The target is a GFA family protein from Sphingomonas, possibly a single domain of it: MSVQGSCHCGRVRFSVPEMPREVKSCGCSICRKLGNLTAYCHPDDFKLAPESEAALSRYSHGDRMIALCFCATCGCSTHWHALPERFADCFPEGEAPRLGFNARLLDGFDAGAVQVIVTGGREG

The starting binder is a nanobody (VHH): QVQLQESGGGLVQPGGSLTLSCAASGYTISTYAMGWFRQAPGKENEGVAAISSKRGITTYADSVKGRFTISRDNAKDTVYLRMNSLKPEDTAIYYCASFWFMGLSGFGYDYWGQGTQVTVSS

In silico complex, binder last:
């Protein structure tokens, strides 16, 4: 049974295969400001509703390998993925591809019911 | 407990060399891409070098290409950064990290270390 998620205004909708049992609270300079609780899945298992493509804005920083996706209307950070033109650089042959998503947006998500792993914390 | 611990930093003159080590404990690094990052005072965090978990494919920031070499020893759960021809601009705290993807972007990584200071002064 897939798990549904959405931004606050409902314009961005997605599904993932299951409720994550573990999420990351990353302390890097970008993630600290976003406040996401991150989980991962294979990119093929993240199902963005087709109408949601037009509702997203993307931010890419540094080496411009990854797009940070958010709702252009309400600002919710939703997921991040390798830029298509950088996919082979991010996941060279033999590496397992991954996509990160904000578990806070999942219907029924309860931060008290999952293992939160605090990572980072060093000021970069 | 999962840890990454950097070592090998220090004070060096311009043109000198250092080799940094990053030892992992509490997990094995063989299935992770690994990378080195640095932050100079007043600057944003910068990805320096990364190495894939398989086949040892490497990437480098333009600012260090030809001078720095990343390598890994999975049997020892250790990653290295050999830094040659050091410049004052290389002065920074250097961090190692485990990544869920190959790259230098610096966010979304699973684990990172405490850092080791490298100072290049003339």
């Amino acid at each position: 049974m897939s798990v549904q998620g959405s931004c606050h205004c409902g314009r961005v909708r997605f599904s993932v295969p299951e409720m994550p049992r573990e999420v990351k609270s990353c302390g890097c300079s970008i993630c600290r400001k976003l406040g996401n609780l991150t989980a991962y899945c294979h990119p093929d298992d993240f199902k963005l509703a087709p109408e949601s493509e037009a509702a997203l804005s993307r931010y890419s920083h540094g080496d411009r390998m990854i797009a940070l996706c958010f709702c252009a209307t309400c600002g919710c950070s939703t997921h991040w993925h390798a830029l298509p033109e950088r996919f082979a650089d991010c996941f060279p042959e033999g590496e397992a591809p991954r996509l990160g998503f904000n578990a806070r947006l999942l219907d029924g998500f309860d931060a008290g019911a999952v293992q939160v792993i605090v990572t980072g914390g060093r000021e970069g | 407990q999962v840890q990454l611990q950097e070592s090998g930093g220090g004070l060096v003159q311009p043109g000198g060399s250092l080799t940094l080590s990053c030892a992992a404990s509490g997990y094995t690094i063989s299935t992770y891409a690994m990378g080195w990052f640095r932050q100079a005072p007043g600057k944003e965090n910068e990805g320096v070098a990364a190495i894939s978990s398989k086949r040892g494919i490497t990437t480098y920031a333009d600012s260090v290409k030809g001078r720095f070499t990343i390598s890994r020893d999975n049997a020892k759960d250790t990653v290295y950064l050999r830094m040659n021809s050091l410049k004052p601009e290389d002065t920074a705290i250097y961090y190692c990290a485990s990544f869920w993807f190959m790259g230098l972007s610096g966010f979304g990584y699973d684990y990172w270390g405490q850092g080791t200071q490298v100072t290049v002064s003339s």

The site combines strand residues of the target, including Lys24, Tyr40, Ile66 and Trp80, with loops around Cys28, Asp63 and Glu95. The nanobody's CDR3 lies across the strands, while CDR2 meets the stretch from Pro92 to Glu95. Numbering is sequential along each chain, not by an antibody scheme. Every structure and binding outcome here is computed, and none is measured.

## Candidate 1: I57L

I57L is a probable impairment of binding. In the starting design, Ile57 of CDR2 rests against the target's Pro92. Leucine has the same size but branches farther from the backbone, which may spoil that fit, although the variant yields no reliable model to check.

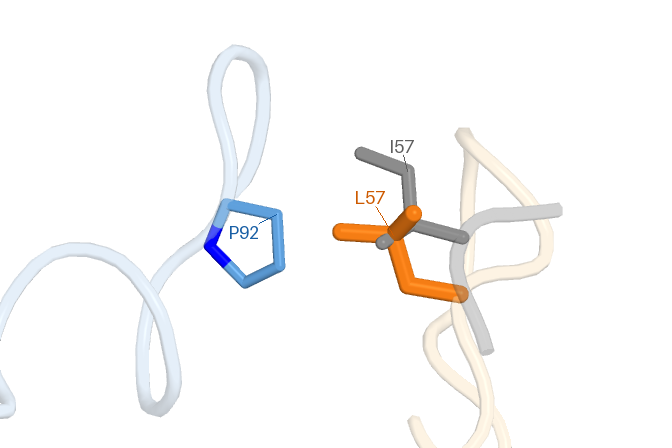
The I57L mutation beside Pro92, with the old side chain gray, the new one orange and target residues blue. Each close-up shows one of several predicted models, with close polar atoms joined by dashes; the discussion ignores those that don't recur across predictions.

## Candidate 2: G108V

For G108V, the predicted result is a loss relative to the running best. Gly108 of CDR3 hydrogen-bonds through its backbone to the target's Tyr40. The variant cannot be placed with confidence, but a branched, nonpolar side chain may be ill suited to this spot.

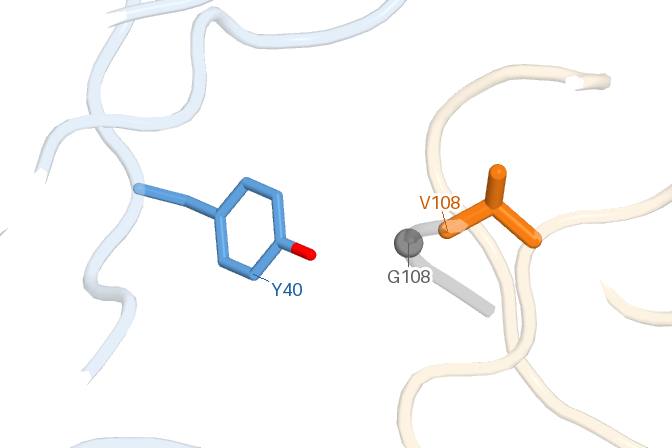
The G108V mutation beside the target's Tyr40.

## Candidate 3: G108D

The computed effect of G108D is strongly favorable. Where glycine offers only a backbone bond to Tyr40, aspartate forms salt bridges with the target's Lys24 and Arg98, hydrogen-bonds to Tyr40 and lies against Tyr40 and Trp80. Its backbone also bonds to Lys24.

Pairing a carboxylate with these basic residues plausibly outweighs the aromatic contacts that the binder's Trp100 gives up. This candidate becomes the running best.

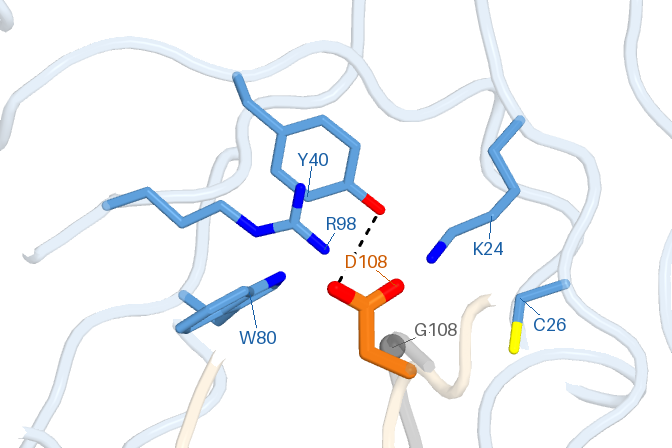
The G108D mutation with the target's Lys24, Tyr40, Trp80 and Arg98.

## Candidate 4: M102W

M102W is a probable large impairment. Met102 of CDR3 sits against the target's Cys90 and Pro92 and shares a backbone-to-backbone hydrogen bond with Cys90. No dependable complex emerges with tryptophan, whose rigid rings may not fit where a flexible methionine does.

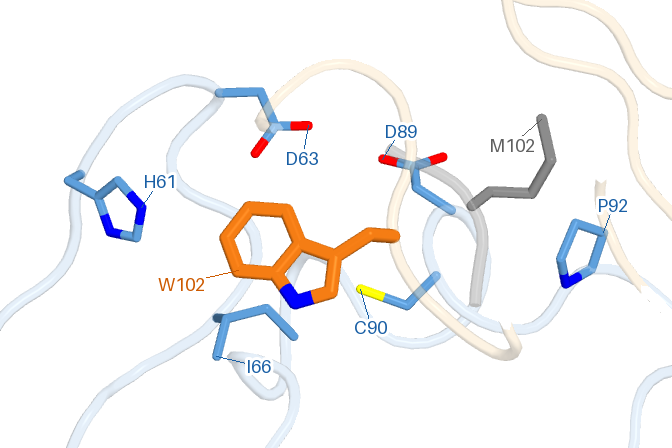
M102W overlaid on the earlier design's pose, near the target's Asp89, Cys90 and Pro92.

## Candidate 5: D108L

Predicted binding of the D108L variant falls far below the running best. Leucine finds nonpolar contacts with the target's Ile66 and Trp80 but surrenders the salt bridges to Lys24 and Arg98 and the hydrogen bond to Tyr40. Since the two side chains are similar in shape, aspartate's advantage appears to lie in its charge and polarity.

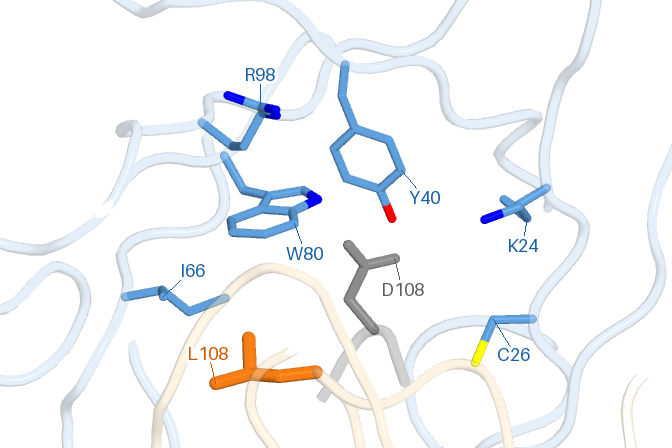
The D108L mutation among the target's Lys24, Tyr40, Ile66, Trp80 and Arg98.

## Candidate 6: S52A

The modelled effect of S52A is detrimental. Serine and alanine at this CDR2 position both touch the target's Glu95. The binder's Lys54 loses its packing against Glu95, while its Tyr109 gains a backbone bond to the target's Thr119. The serine hydroxyl may help shape CDR2, but these contacts do not settle the cause.

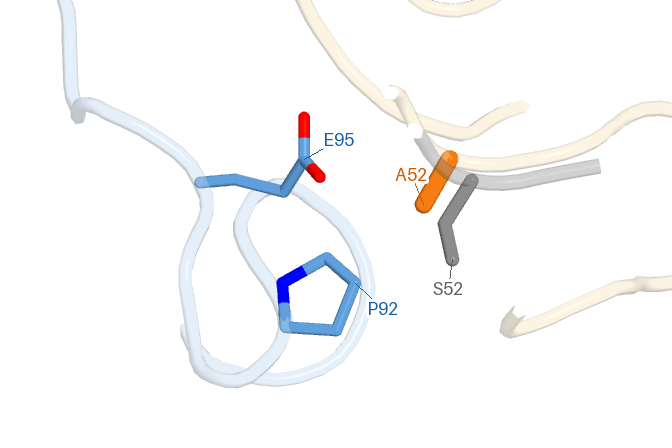
The S52A mutation near the target's Pro92 and Glu95.

## Candidate 7: S105Y

S105Y probably impairs binding severely. Ser105 of CDR3 only grazes the target's Asp63, whereas tyrosine lies against both Gly62 and Asp63. Elsewhere, the binder's Trp100 gains contacts, but its Phe101 leaves the target's Trp80 and its Lys54 stops packing against Glu95. A bulky ring may be accommodated only by disturbing the surrounding fit.

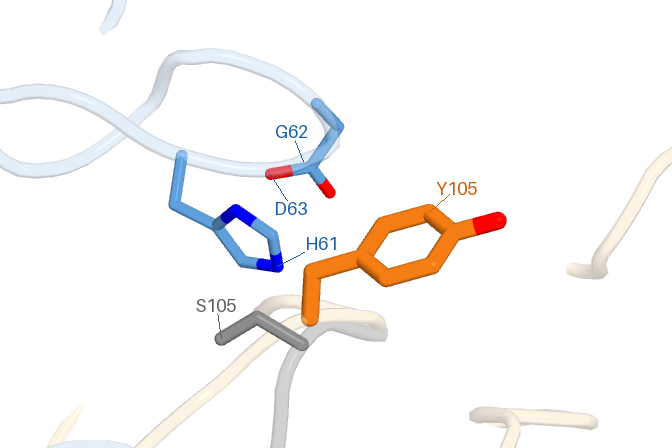
The S105Y mutation beside the target's His61, Gly62 and Asp63.

## Candidate 8: S53T

For S53T, the prediction is a large loss against the running best. Threonine keeps the side-chain and backbone hydrogen bonds that Ser53 makes to the target's Glu95, and adds packing there. However, the neighboring Lys54 loses its hold on the target's Gly94 and Glu95, including a backbone bond. The extra methyl group may push this part of CDR2 out of place.

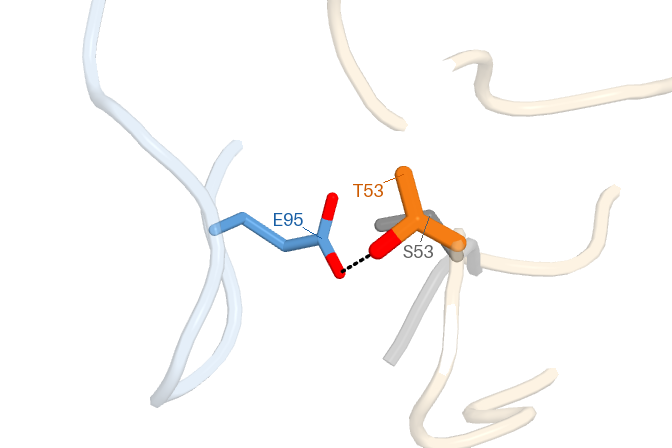
The S53T mutation beside the target's Glu95.

## Candidate 9: S52G

The expected effect of S52G is strongly detrimental. The mutation removes the side chain that touches the target's Glu95, and the resulting model is too uncertain to interpret. Together with S52A, it suggests that serine supports the CDR2 conformation, with glycine's flexibility adding a further cost.

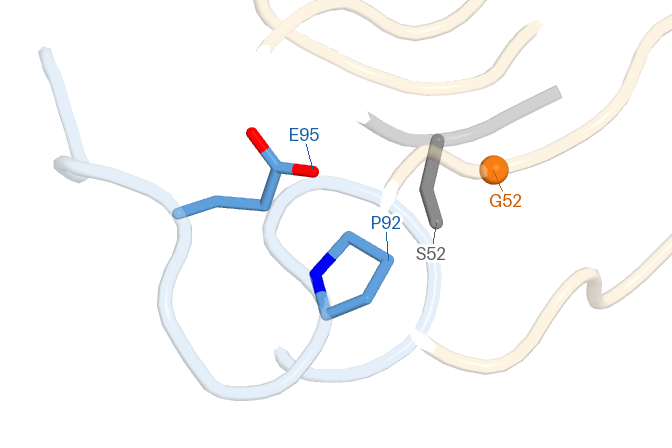
The S52G mutation near the target's Pro92 and Glu95.

## Candidate 10: D110N

D110N is a probable large improvement. In CDR3, the salt bridge from Asp110 to the target's Lys24 becomes a neutral hydrogen bond. The binder's Trp100 regains contact with the target's Tyr40, and its Tyr109 bonds to the backbone of Thr119 while leaving Gly120.

With Asp108 already engaging Lys24, a second carboxylate nearby may bring more repulsion and desolvation cost than benefit. The mutation is carried forward with G108D in the new running best.

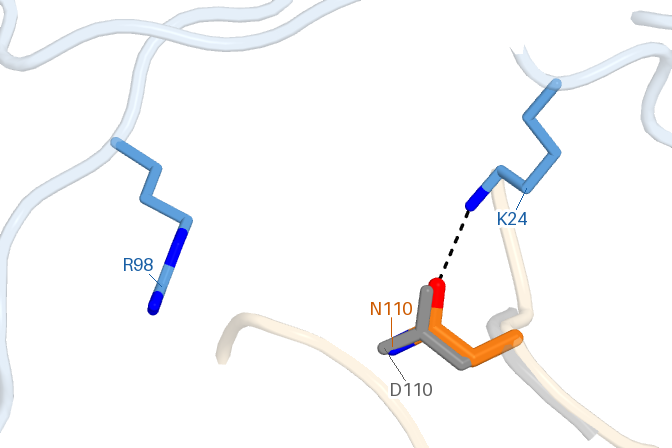
The D110N mutation with the target's Lys24 and Arg98.

## Candidate 11: Y109D

Modelled binding of the Y109D variant drops far below the running best. Tyr109 of CDR3 covers the target's Cys26, Gly27, Cys28 and Thr119 and hydrogen-bonds to the Thr119 backbone. Aspartate is left with bonds from its own backbone to Lys24 and Thr119. Losing the ring's broad contact is the likely cause, perhaps compounded by placing another charge beside Asp108.

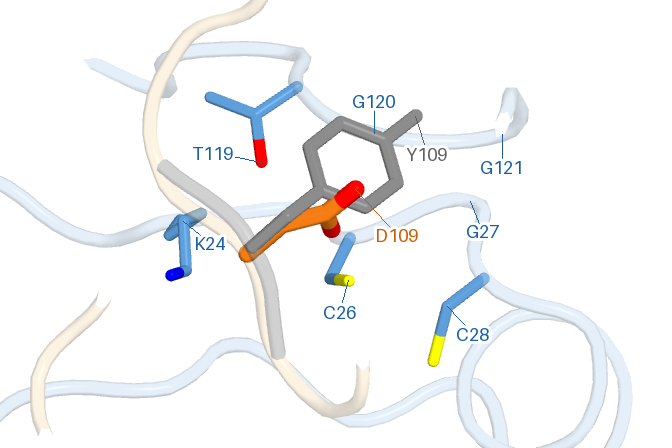
The Y109D mutation with the target's Lys24, Cys26, Gly27, Cys28 and Thr119.

## Candidate 12: R55Q

The predicted effect of R55Q is about neutral. Arg55 of CDR2 forms a salt bridge with the target's Glu93, while glutamine stays against that residue without the charge pairing. The bridge therefore seems to contribute little, as is common for exposed ion pairs. The running best keeps arginine.

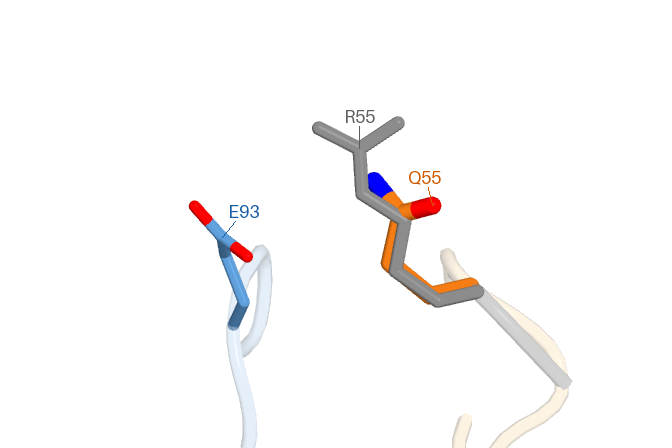
The R55Q mutation beside the target's Glu93.

## Candidate 13: S105H

S105H is a probable major impairment. Like serine, histidine makes only marginal contact with the target's Asp63, but the binder shifts position. Its Leu104 loses a backbone bond to Asp63, and its Asp108 loses both the salt bridge and the backbone bond to Lys24. As with tyrosine, a ring here seems to disrupt contacts well beyond its own.

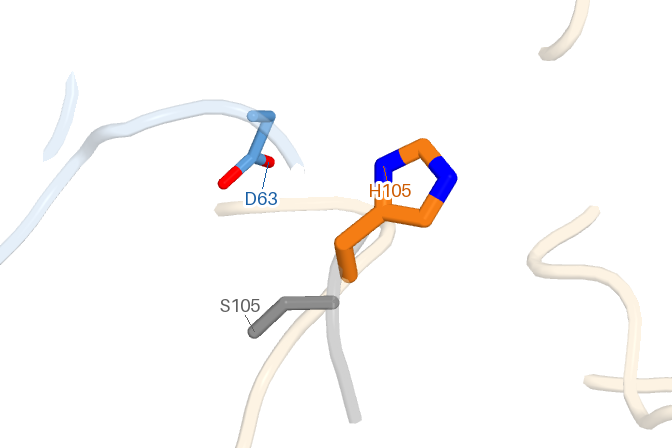
The S105H mutation beside the target's Asp63.

## Candidate 14: L104K

For L104K, the computed result is a steep loss relative to the running best. Leu104 of CDR3 engages the target's Asp63 through its backbone, a bond lysine could also make in principle. The variant has no trustworthy placement, so the loss is unexplained, though leucine may help hold the loop's shape.

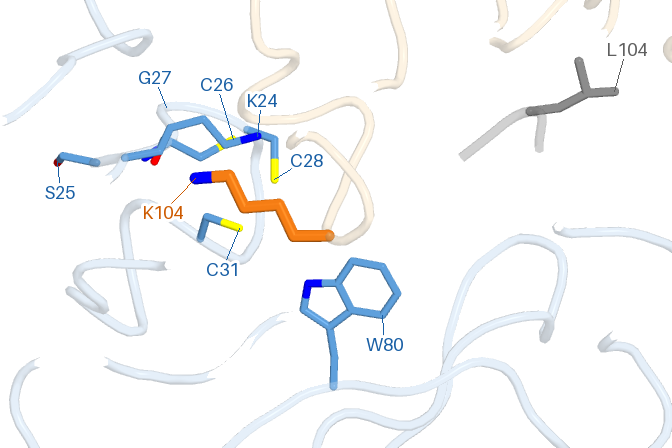
L104K overlaid on the earlier design's pose, near the target's Lys24, Cys26, Cys28 and Trp80.

## Candidate 15: F107R

The predicted effect of F107R is heavily detrimental. Phe107 of CDR3 nestles among the target's Cys31, His61, Ile66, Leu68 and Trp80. Arginine gives no credible bound arrangement, consistent with the cost of replacing an aromatic ring with a charge in a largely nonpolar patch.

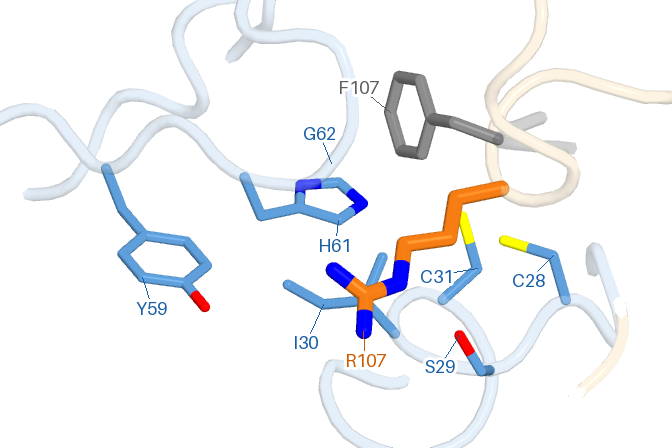
F107R overlaid on the earlier design's pose, near the target's Ile30, Cys31 and His61.

## Candidate 16: D108V

D108V is a probable large impairment. In the running best, Asp108 pairs with the target's Lys24 and hydrogen-bonds to Tyr40 and Trp80. A valine side chain can do neither, and the complex is again unresolved. The result agrees with G108V and D108L in suggesting that nonpolar bulk does not suit this position.

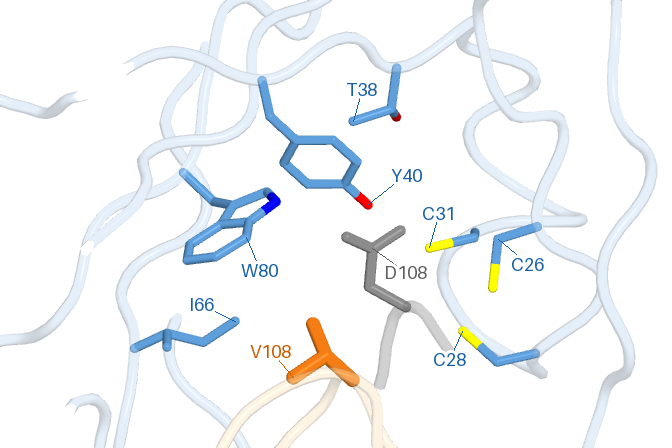
The D108V mutation among the target's Cys26, Tyr40, Ile66 and Trp80.

## The final design and the target's preferences

The best design overall is candidate 10, G108D+D110N, with a confidently modelled interface and predicted binding far better than the start: QVQLQESGGGLVQPGGSLTLSCAASGYTISTYAMGWFRQAPGKENEGVAAISSKRGITTYADSVKGRFTISRDNAKDTVYLRMNSLKPEDTAIYYCASFWFMGLSGFDYNYWGQGTQVTVSS

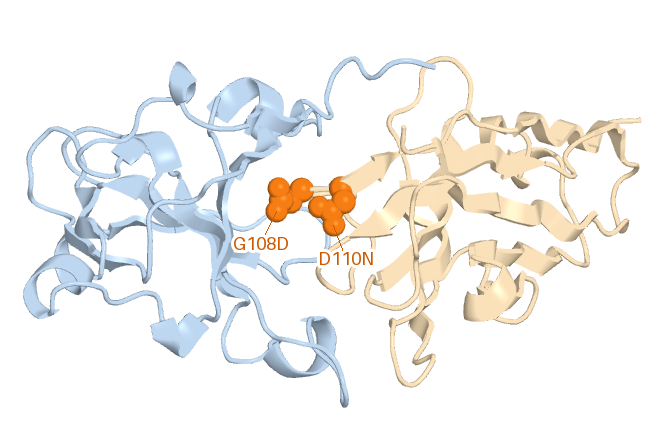
The whole final complex, with the target pale blue, the binder pale orange and the side chains that differ from the start as orange spheres.

The predictions favor a binder whose CDR3 combines a well-placed negative charge with aromatic packing. Position 108 is best served by aspartate, facing the target's Lys24 and Tyr40, and position 110 then does better with neutral asparagine. Phe107 suits the nonpolar patch around the target's Ile66, Leu68 and Trp80, Tyr109 covers Cys26 to Cys28, and flexible Met102 fits against Cys90 and Pro92. The binder's Trp100 and Phe101 also contribute modelled contacts but remain untested.

In CDR2, the predictions favor serines at 52 and 53 beside the target's Glu95, and isoleucine at 57 against Pro92, while position 55 accepts arginine or glutamine. They argue against nonpolar side chains at 108, bulky rings at 102 or 105, charged replacements at 104, 107 or 109, and even small changes to the two CDR2 serines.